Student: The target is an HTH_XRE domain containing protein from an uncultured Caudovirales phage.

Target sequence: MDQQELLNIVEKARQDHGWSLREIGHRAGLSHATYAATHRYGRSVTWDVMVKLLDAVGYKLKVVRK

Starting nanobody: QVQLVESGGGLVQAGGSLRLSCAASGFTFSDYSMYWYRQAPGKEREWVAAIYSTNGSTRYADSVKGRFTISRDNAKNTVYLQMNSLKPEDTAVYYCNVLVNSPRRGLGNYWGQGTQVTVSA

This is the structural model for those sequences.
């Protein structure tokens, strides 16, 4: 699973709840420009931002042994 | 079942203070960010404040910064909104909010019934 797959999870949740780009920023503790830039330009995000976005939509990441 | 119950609203004069509480149940409280929203008559519901589960930090709408403080007590499953220097434009129904992801029900957006805050001139 790469970063874009995780961002797609966040974007689907945002659309399902009808949240603006500003609203997901409020919920994740990010400036509205941070998510908007990721969404508009396909930019990668830091791990910190990814964790915040996933948390805002009810997910966390786990490392599991193979 | 997720339940959010707000309390502490009331009538207060401009410049006064009020503390709202939101008792939460039905989910692992400490795992989730908590939010306050408000809705004034004839207006859309607007975000007021957040306290984030990832690091405990807080954020506020520009209209309330420096006047309102969100906090939480994980031992009591309660989130608070301390409102100081209240203005008539703060008059609204205040709602506690959480987004809970569960295996059975999936991602659900839950609201309390709200508590009325009225600020008189």
């Amino acid at each position: 699973m790469d970063q874009q797959e995780l961002l797609n999870i966040v974007e689907k949740a945002r659309q399902d709840h009808g949240w603006s780009l500003r609203e997901i920023g409020h919920r994740a503790g990010l400036s509205h420009a941070t998510y908007a830039a990721t969404h508009r330009y396909g930019r990668s995000v830091t791990w910190d931002v990814m964790v915040k976005l996933l948390d805002a939509v009810g997910y966390k990441l786990k490392v599991v042994r193979k | 079942q997720v339940q959010l119950v707000e309390s502490g609203g009331g009538l207060v004069q401009a410049g006064g203070s009020l503390r709202l509480s939101c008792a939460a149940s039905g989910f692992t409280f400490s795992d989730y960010s908590m939010y306050w929203y408000r809705q004034a008559p004839g207006k859309e519901r607007e975000w007021v404040a957040a306290i984030y589960s990832t690091n405990g930090s807080t954020r506020y709408a520009d209209s309330v910064k420096g006047r309102f403080t969100i906090s939480r007590d994980n031992a009591k499953n309660t989130v608070y909104l301390q409102m100081n220097s209240l203005k008539p434009e703060d008059t609204a129904v205040y709602y506690c909010n959480v987004l809970v992801n569960s295996p059975r029900r999936g991602l659900g957006n839950y609201w309390g019934q709200g508590t009325q805050v009225t600020v008189s001139a």

All structures and effects discussed here are computed, not measured in experiments.

Numbering sequentially along each chain, what comes of changing the binder's Y to L at position 35 and L to E at position 99?

Tutor: The modelled interface improves, and this variant becomes the incumbent. In CDR1, L35 still rests against target R27, though without tyrosine's hydrogen bond to its backbone. In CDR3, E99 keeps leucine's packing against target H17, W19 and V57 and adds a hydrogen bond to H17. Glutamate may suit a site that welcomes both a carbon stem and a polar tip, but the credit belongs to the pair.

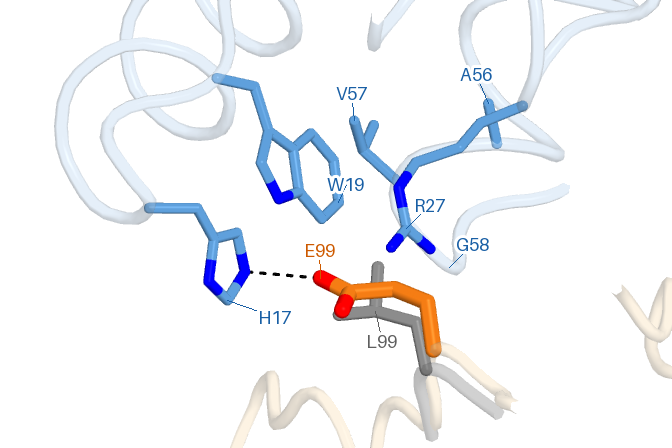
Position 99 changes from L (gray, as for all old side chains) to E (orange, for new), with target H17, W19 and V57 in blue. Throughout, dashed lines are the polar contacts of just the one model drawn; the text counts only contacts that most of the models share.

Student: What about Y to H at position 52 with L to F at position 107?

Tutor: The modelled interface deteriorates sharply. In the incumbent, Y52 of CDR2 hydrogen-bonds to the backbone of target H26 and lies against R27, A28 and G29, while L107 of CDR3 touches target V57. The variant cannot be placed reliably, so whether the shorter histidine or the bulkier phenylalanine is responsible stays open.

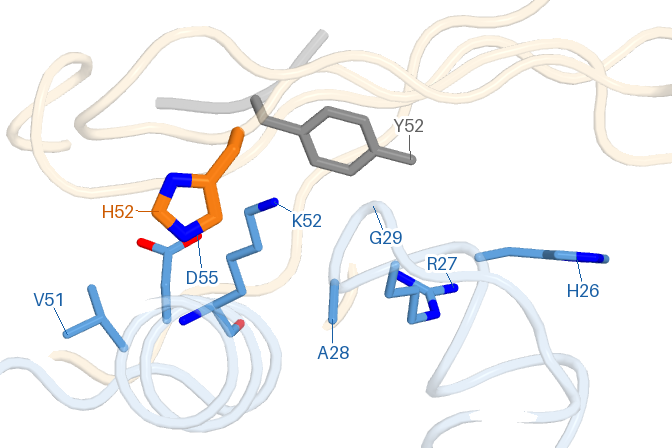
Y to H at position 52, with target H26, R27, A28 and G29.

Student: And D to E at position 31, together with T to Y at position 54?

Tutor: This pair is expected to enhance affinity, and it joins the earlier substitutions in a new incumbent. In CDR1, D31 only grazes target D55 and K60, whereas the longer E31 forms a salt bridge with K60. In CDR2, T54 simply leans on target D55; Y54 packs against both K52 and D55 and hydrogen-bonds to the A28 backbone. Extra reach plausibly helps at both positions, even though binder Y52 loses touch with target R27.

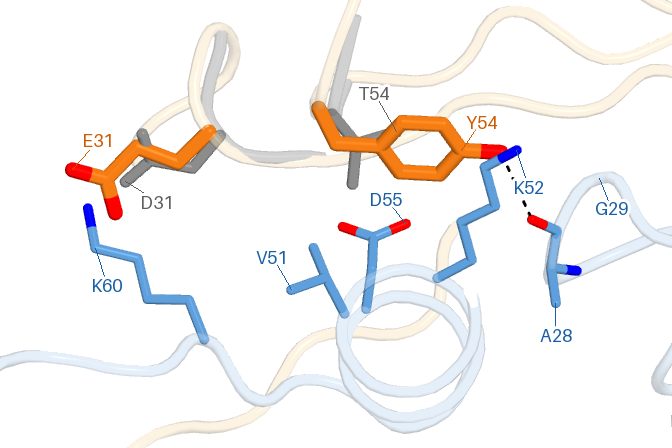
T to Y at position 54 and D to E at position 31, with target A28, K52, D55 and K60.

Student: How does Y to L at position 52 fare with N to W at position 97?

Tutor: A large reduction in affinity is expected, and no dependable binding pose emerges. Leucine cannot make Y52's hydrogen bond to the target H26 backbone. N97 in CDR3 hydrogen-bonds to target R27, and tryptophan might crowd that spot, but neither explanation is tested separately.

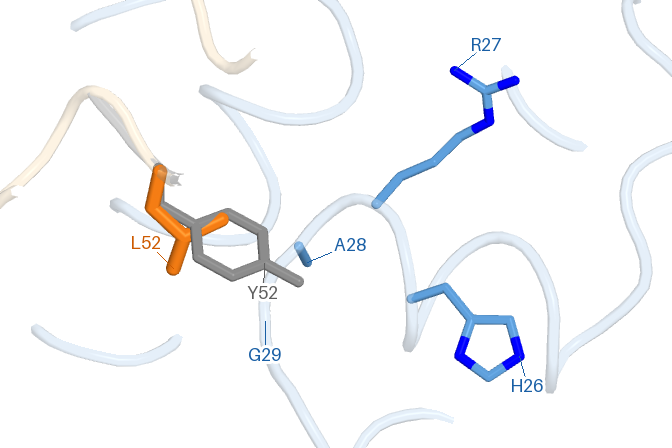
Y to L at position 52, laid onto the earlier design's pose, with target H26 to G29.

Student: Suppose we change Y to R at position 52 and Y to S at position 54?

Tutor: The modelled interface deteriorates badly. Both CDR2 tyrosines go, and with them the rings and hydroxyls that meet the target around H26 and A28. Flexible arginine and tiny serine are probably poor stand-ins, though the pose is too uncertain to show what they do.

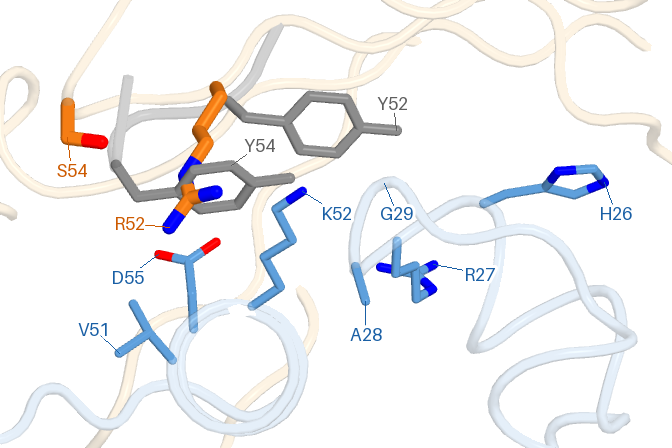
Y to R at position 52 and Y to S at position 54, laid onto the earlier design's pose, with target H26, A28, G29 and D55.

Student: What happens with L to Y at position 35 and Y to S at position 54?

Tutor: That is expected to reduce affinity greatly. Y35 regains its hydrogen bond to the target R27 backbone, but S54 makes no lasting contact, and binder E99 comes away from target W19. Serine seems too short to bridge target A28, K52 and D55, and the restored bond does not rescue the variant.

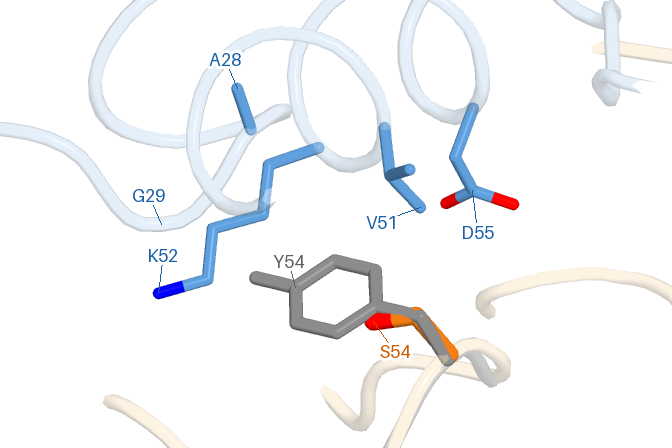
Y to S at position 54, with target A28, K52 and D55.

Student: And Y to I at position 52 plus R to E at position 59?

Tutor: Here the modelled interface deteriorates severely. I52 still touches target A28 and G29 but has no bond to H26. Binder R59, in CDR2, hydrogen-bonds to the target G29 backbone and packs against G29 and L30; E59 keeps only the G29 packing. Binder Y54 also gives up its A28 bond and D55 contact while picking up target V51. Removing hydrogen-bond donors may loosen the whole loop's grip.

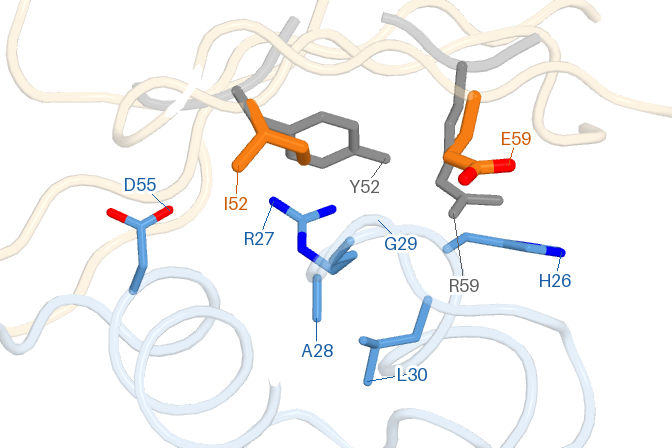
Y to I at position 52 and R to E at position 59, with target H26, A28, G29 and L30.

Student: What of S to Y at position 33 with N to D at position 101?

Tutor: Expected affinity is much reduced, and the model finds no trustworthy placement. S33 in CDR1 hydrogen-bonds to target D55, where tyrosine may be too big. N101 in CDR3 touches target G58 and bonds to its backbone; aspartate could not take over if that requires a donor. Either substitution could be the cause.

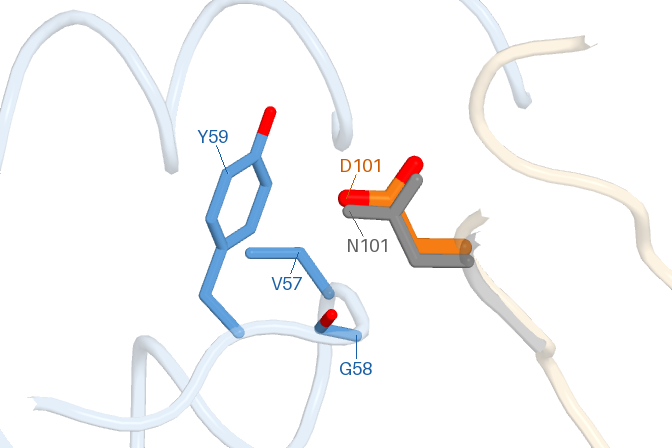
N to D at position 101, laid onto the earlier design's pose, with target V57, G58 and Y59.

Student: Take Y to D at position 54 and E to L at position 99.

Tutor: The modelled interface deteriorates markedly. D54 holds none of tyrosine's contacts steadily, perhaps because it is short and brings negative charge near target D55. L99 stays against target W19 and V57 but loses both the packing and the hydrogen bond with H17.

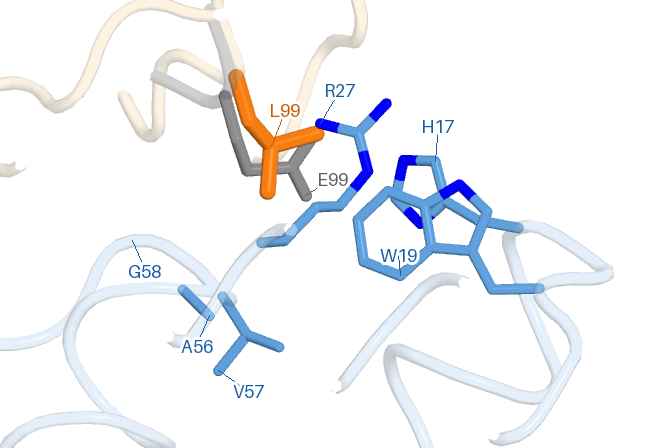
E to L at position 99, with target H17, W19 and V57.

Student: And Y to T at position 54, again with E to L at position 99?

Tutor: These returns to the starting residues are expected to reduce affinity substantially. T54 touches only target D55, and L99 again misses H17. Binder E31 and L35 are both still present, so they cannot sustain the incumbent's advantage by themselves.

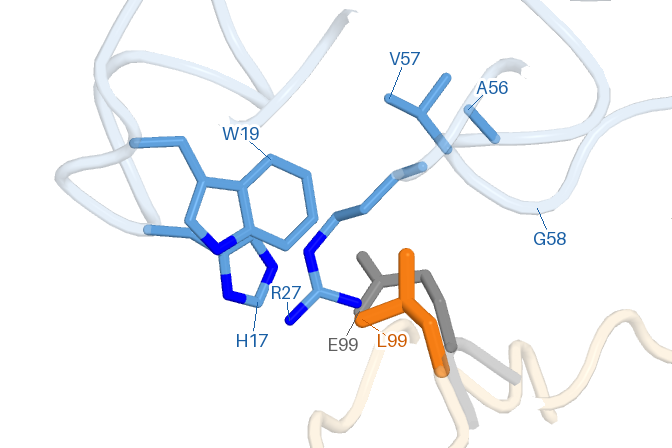
E to L at position 99, beside target H17, W19, R27 and V57.

Student: How about L to V at position 35 and Y to Q at position 54?

Tutor: There is a steep deterioration in the modelled interface, with no convincing pose. Valine may fall short of target R27, which leucine touches. Glutamine can hydrogen-bond but has no flat ring to lay against target K52 and D55. Both explanations remain conjecture.

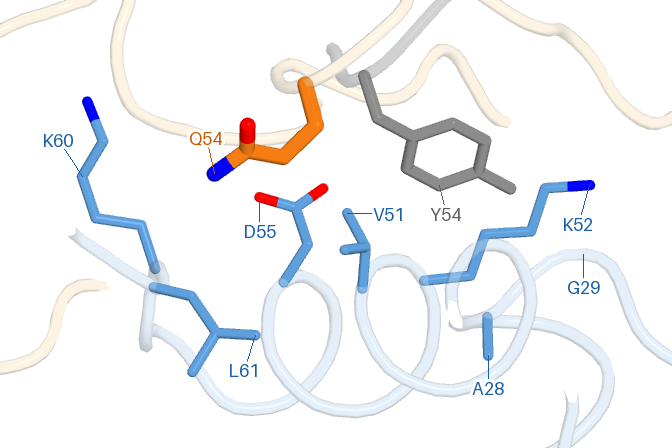
Y to Q at position 54, with target A28, K52 and D55.

Student: What follows from S to R at position 53 and E to W at position 99?

Tutor: The pair is expected to reduce affinity considerably. In CDR2, R53 replaces serine's hydrogen bond to target D55 with packing and a salt bridge. W99 touches target H17, W19 and R27, losing V57 and the H17 bond, while binder L107 gains H17 and W19. Meanwhile, binder S33 loses its bond to target D55, and Y54 its bond to A28. The bulkier side chains appear to gain contacts at their neighbours' expense.

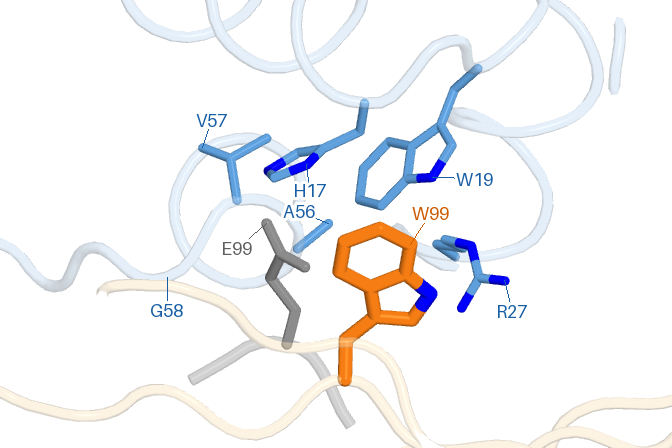
E to W at position 99, with target H17, W19, R27 and V57.

Student: And Y to F at position 52 alongside Y to S at position 54?

Tutor: The modelled interface deteriorates heavily. Phenylalanine keeps the ring but lacks the hydroxyl for bonding to target H26, while serine gives up the neighbouring ring altogether. With no reliable pose, the new contacts are unknown.

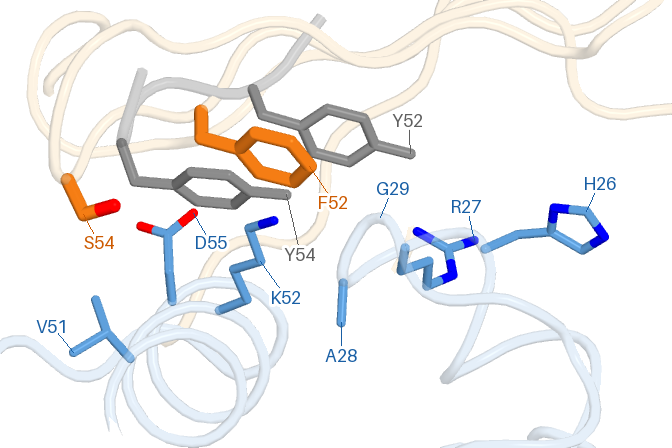
Y to F at position 52 and Y to S at position 54, with target H26, A28, G29 and D55.

Student: What does S to T at position 53 do with L to E at position 107?

Tutor: It is expected to reduce affinity. T53 preserves the hydrogen bond to target D55, but E107 abandons leucine's contact with V57 and only brushes H17. Binder R105 gains a salt bridge to target D16, binder N101 moves its hydrogen bond from target G58 to Y59, and binder R59 loses its G29 bond. A charge replacing a hydrophobic contact may unsettle CDR3, although threonine could contribute too.

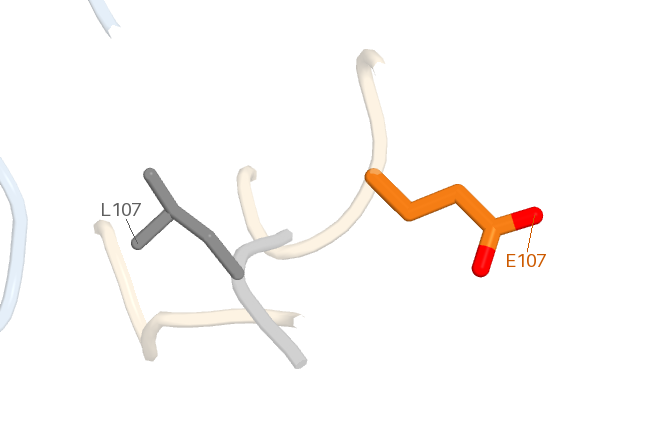
L to E at position 107, with the old binder laid onto the new pose and no target residue close enough to draw.

Student: Consider Y to S at position 54 with N to D at position 109.

Tutor: The modelled interface deteriorates greatly, and the pose shifts. In CDR3, N109 only skims target H17, W19 and R27, whereas D109 forms a salt bridge with R40. However, S54 has no stable partner, binder Y37 and E99 lose their packing against target E23 and H17 respectively, and binder R59 loses its G29 bond. The new ion pair apparently cannot offset those losses.

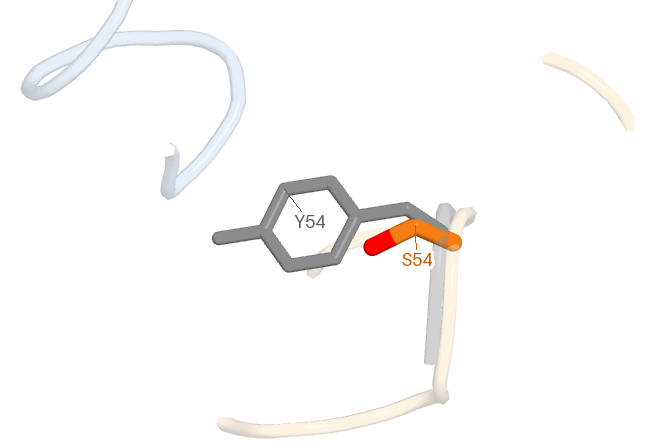
Y to S at position 54, with the old binder laid onto the new pose and no target residue near enough to show.

Student: And Y to F at position 52 with E to L at position 99?

Tutor: Affinity is expected to be reduced. F52 still lies against target A28 and G29, and L99 against W19 and V57, but the hydrogen bonds to H26 and H17 disappear. The loss is milder than when either substitution accompanies a replacement of Y54, which suggests that this tyrosine matters a good deal.

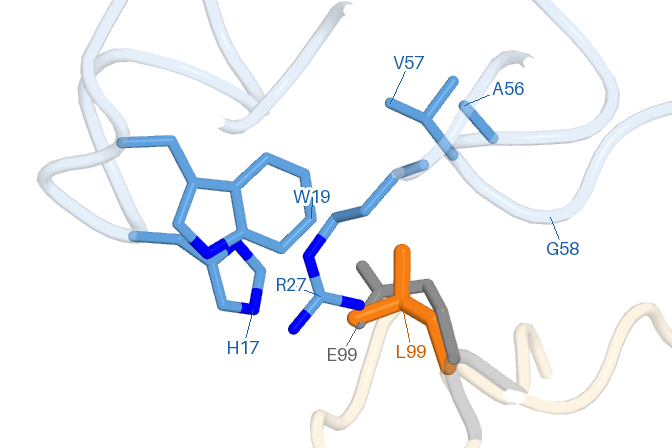
E to L at position 99, near target H17, W19 and V57.

Student: Which design comes out best overall?

Tutor: The incumbent carrying E31, L35, Y54 and E99. Its modelled interface is confidently predicted and greatly improved over the start.

Final sequence: QVQLVESGGGLVQAGGSLRLSCAASGFTFSEYSMLWYRQAPGKEREWVAAIYSYNGSTRYADSVKGRFTISRDNAKNTVYLQMNSLKPEDTAVYYCNVEVNSPRRGLGNYWGQGTQVTVSA

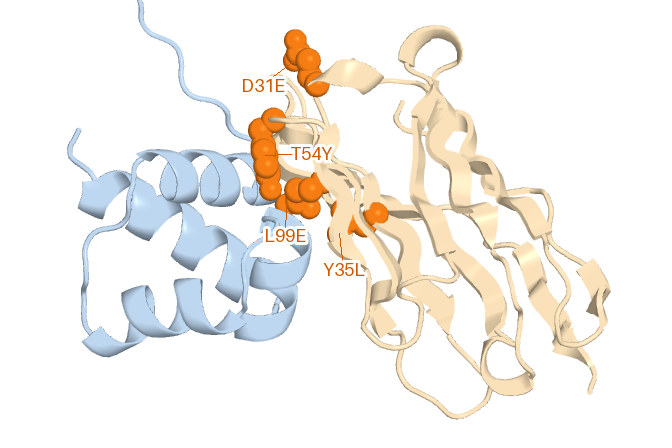
The final complex, with the target pale blue, the binder pale orange and side chains that differ from the start as orange spheres.

Student: What does this target want from a binder?

Tutor: The predictions favor tyrosines at binder positions 52 and 54, with rings for packing and hydroxyls to reach the backbone of target H26 and A28. They favor glutamate at 99, against target H17, W19 and V57, and at 31, facing K60. Small polar residues at 33 and 53 serve target D55, while R59 and N101 bond to the backbone of target G29 and G58. Leucines at 35 and 107 touch target R27 and V57, N97 bonds to R27, and framework Y37 and W47 cover target E23, R27 and H26.

They disfavor replacing either CDR2 tyrosine, putting bulky residues near target D55 at 33 or 53, and trading established hydrogen bonds for extra packing or a new salt bridge. Since every variant carries paired substitutions, these preferences are inferences, best supported at positions 52, 54 and 99.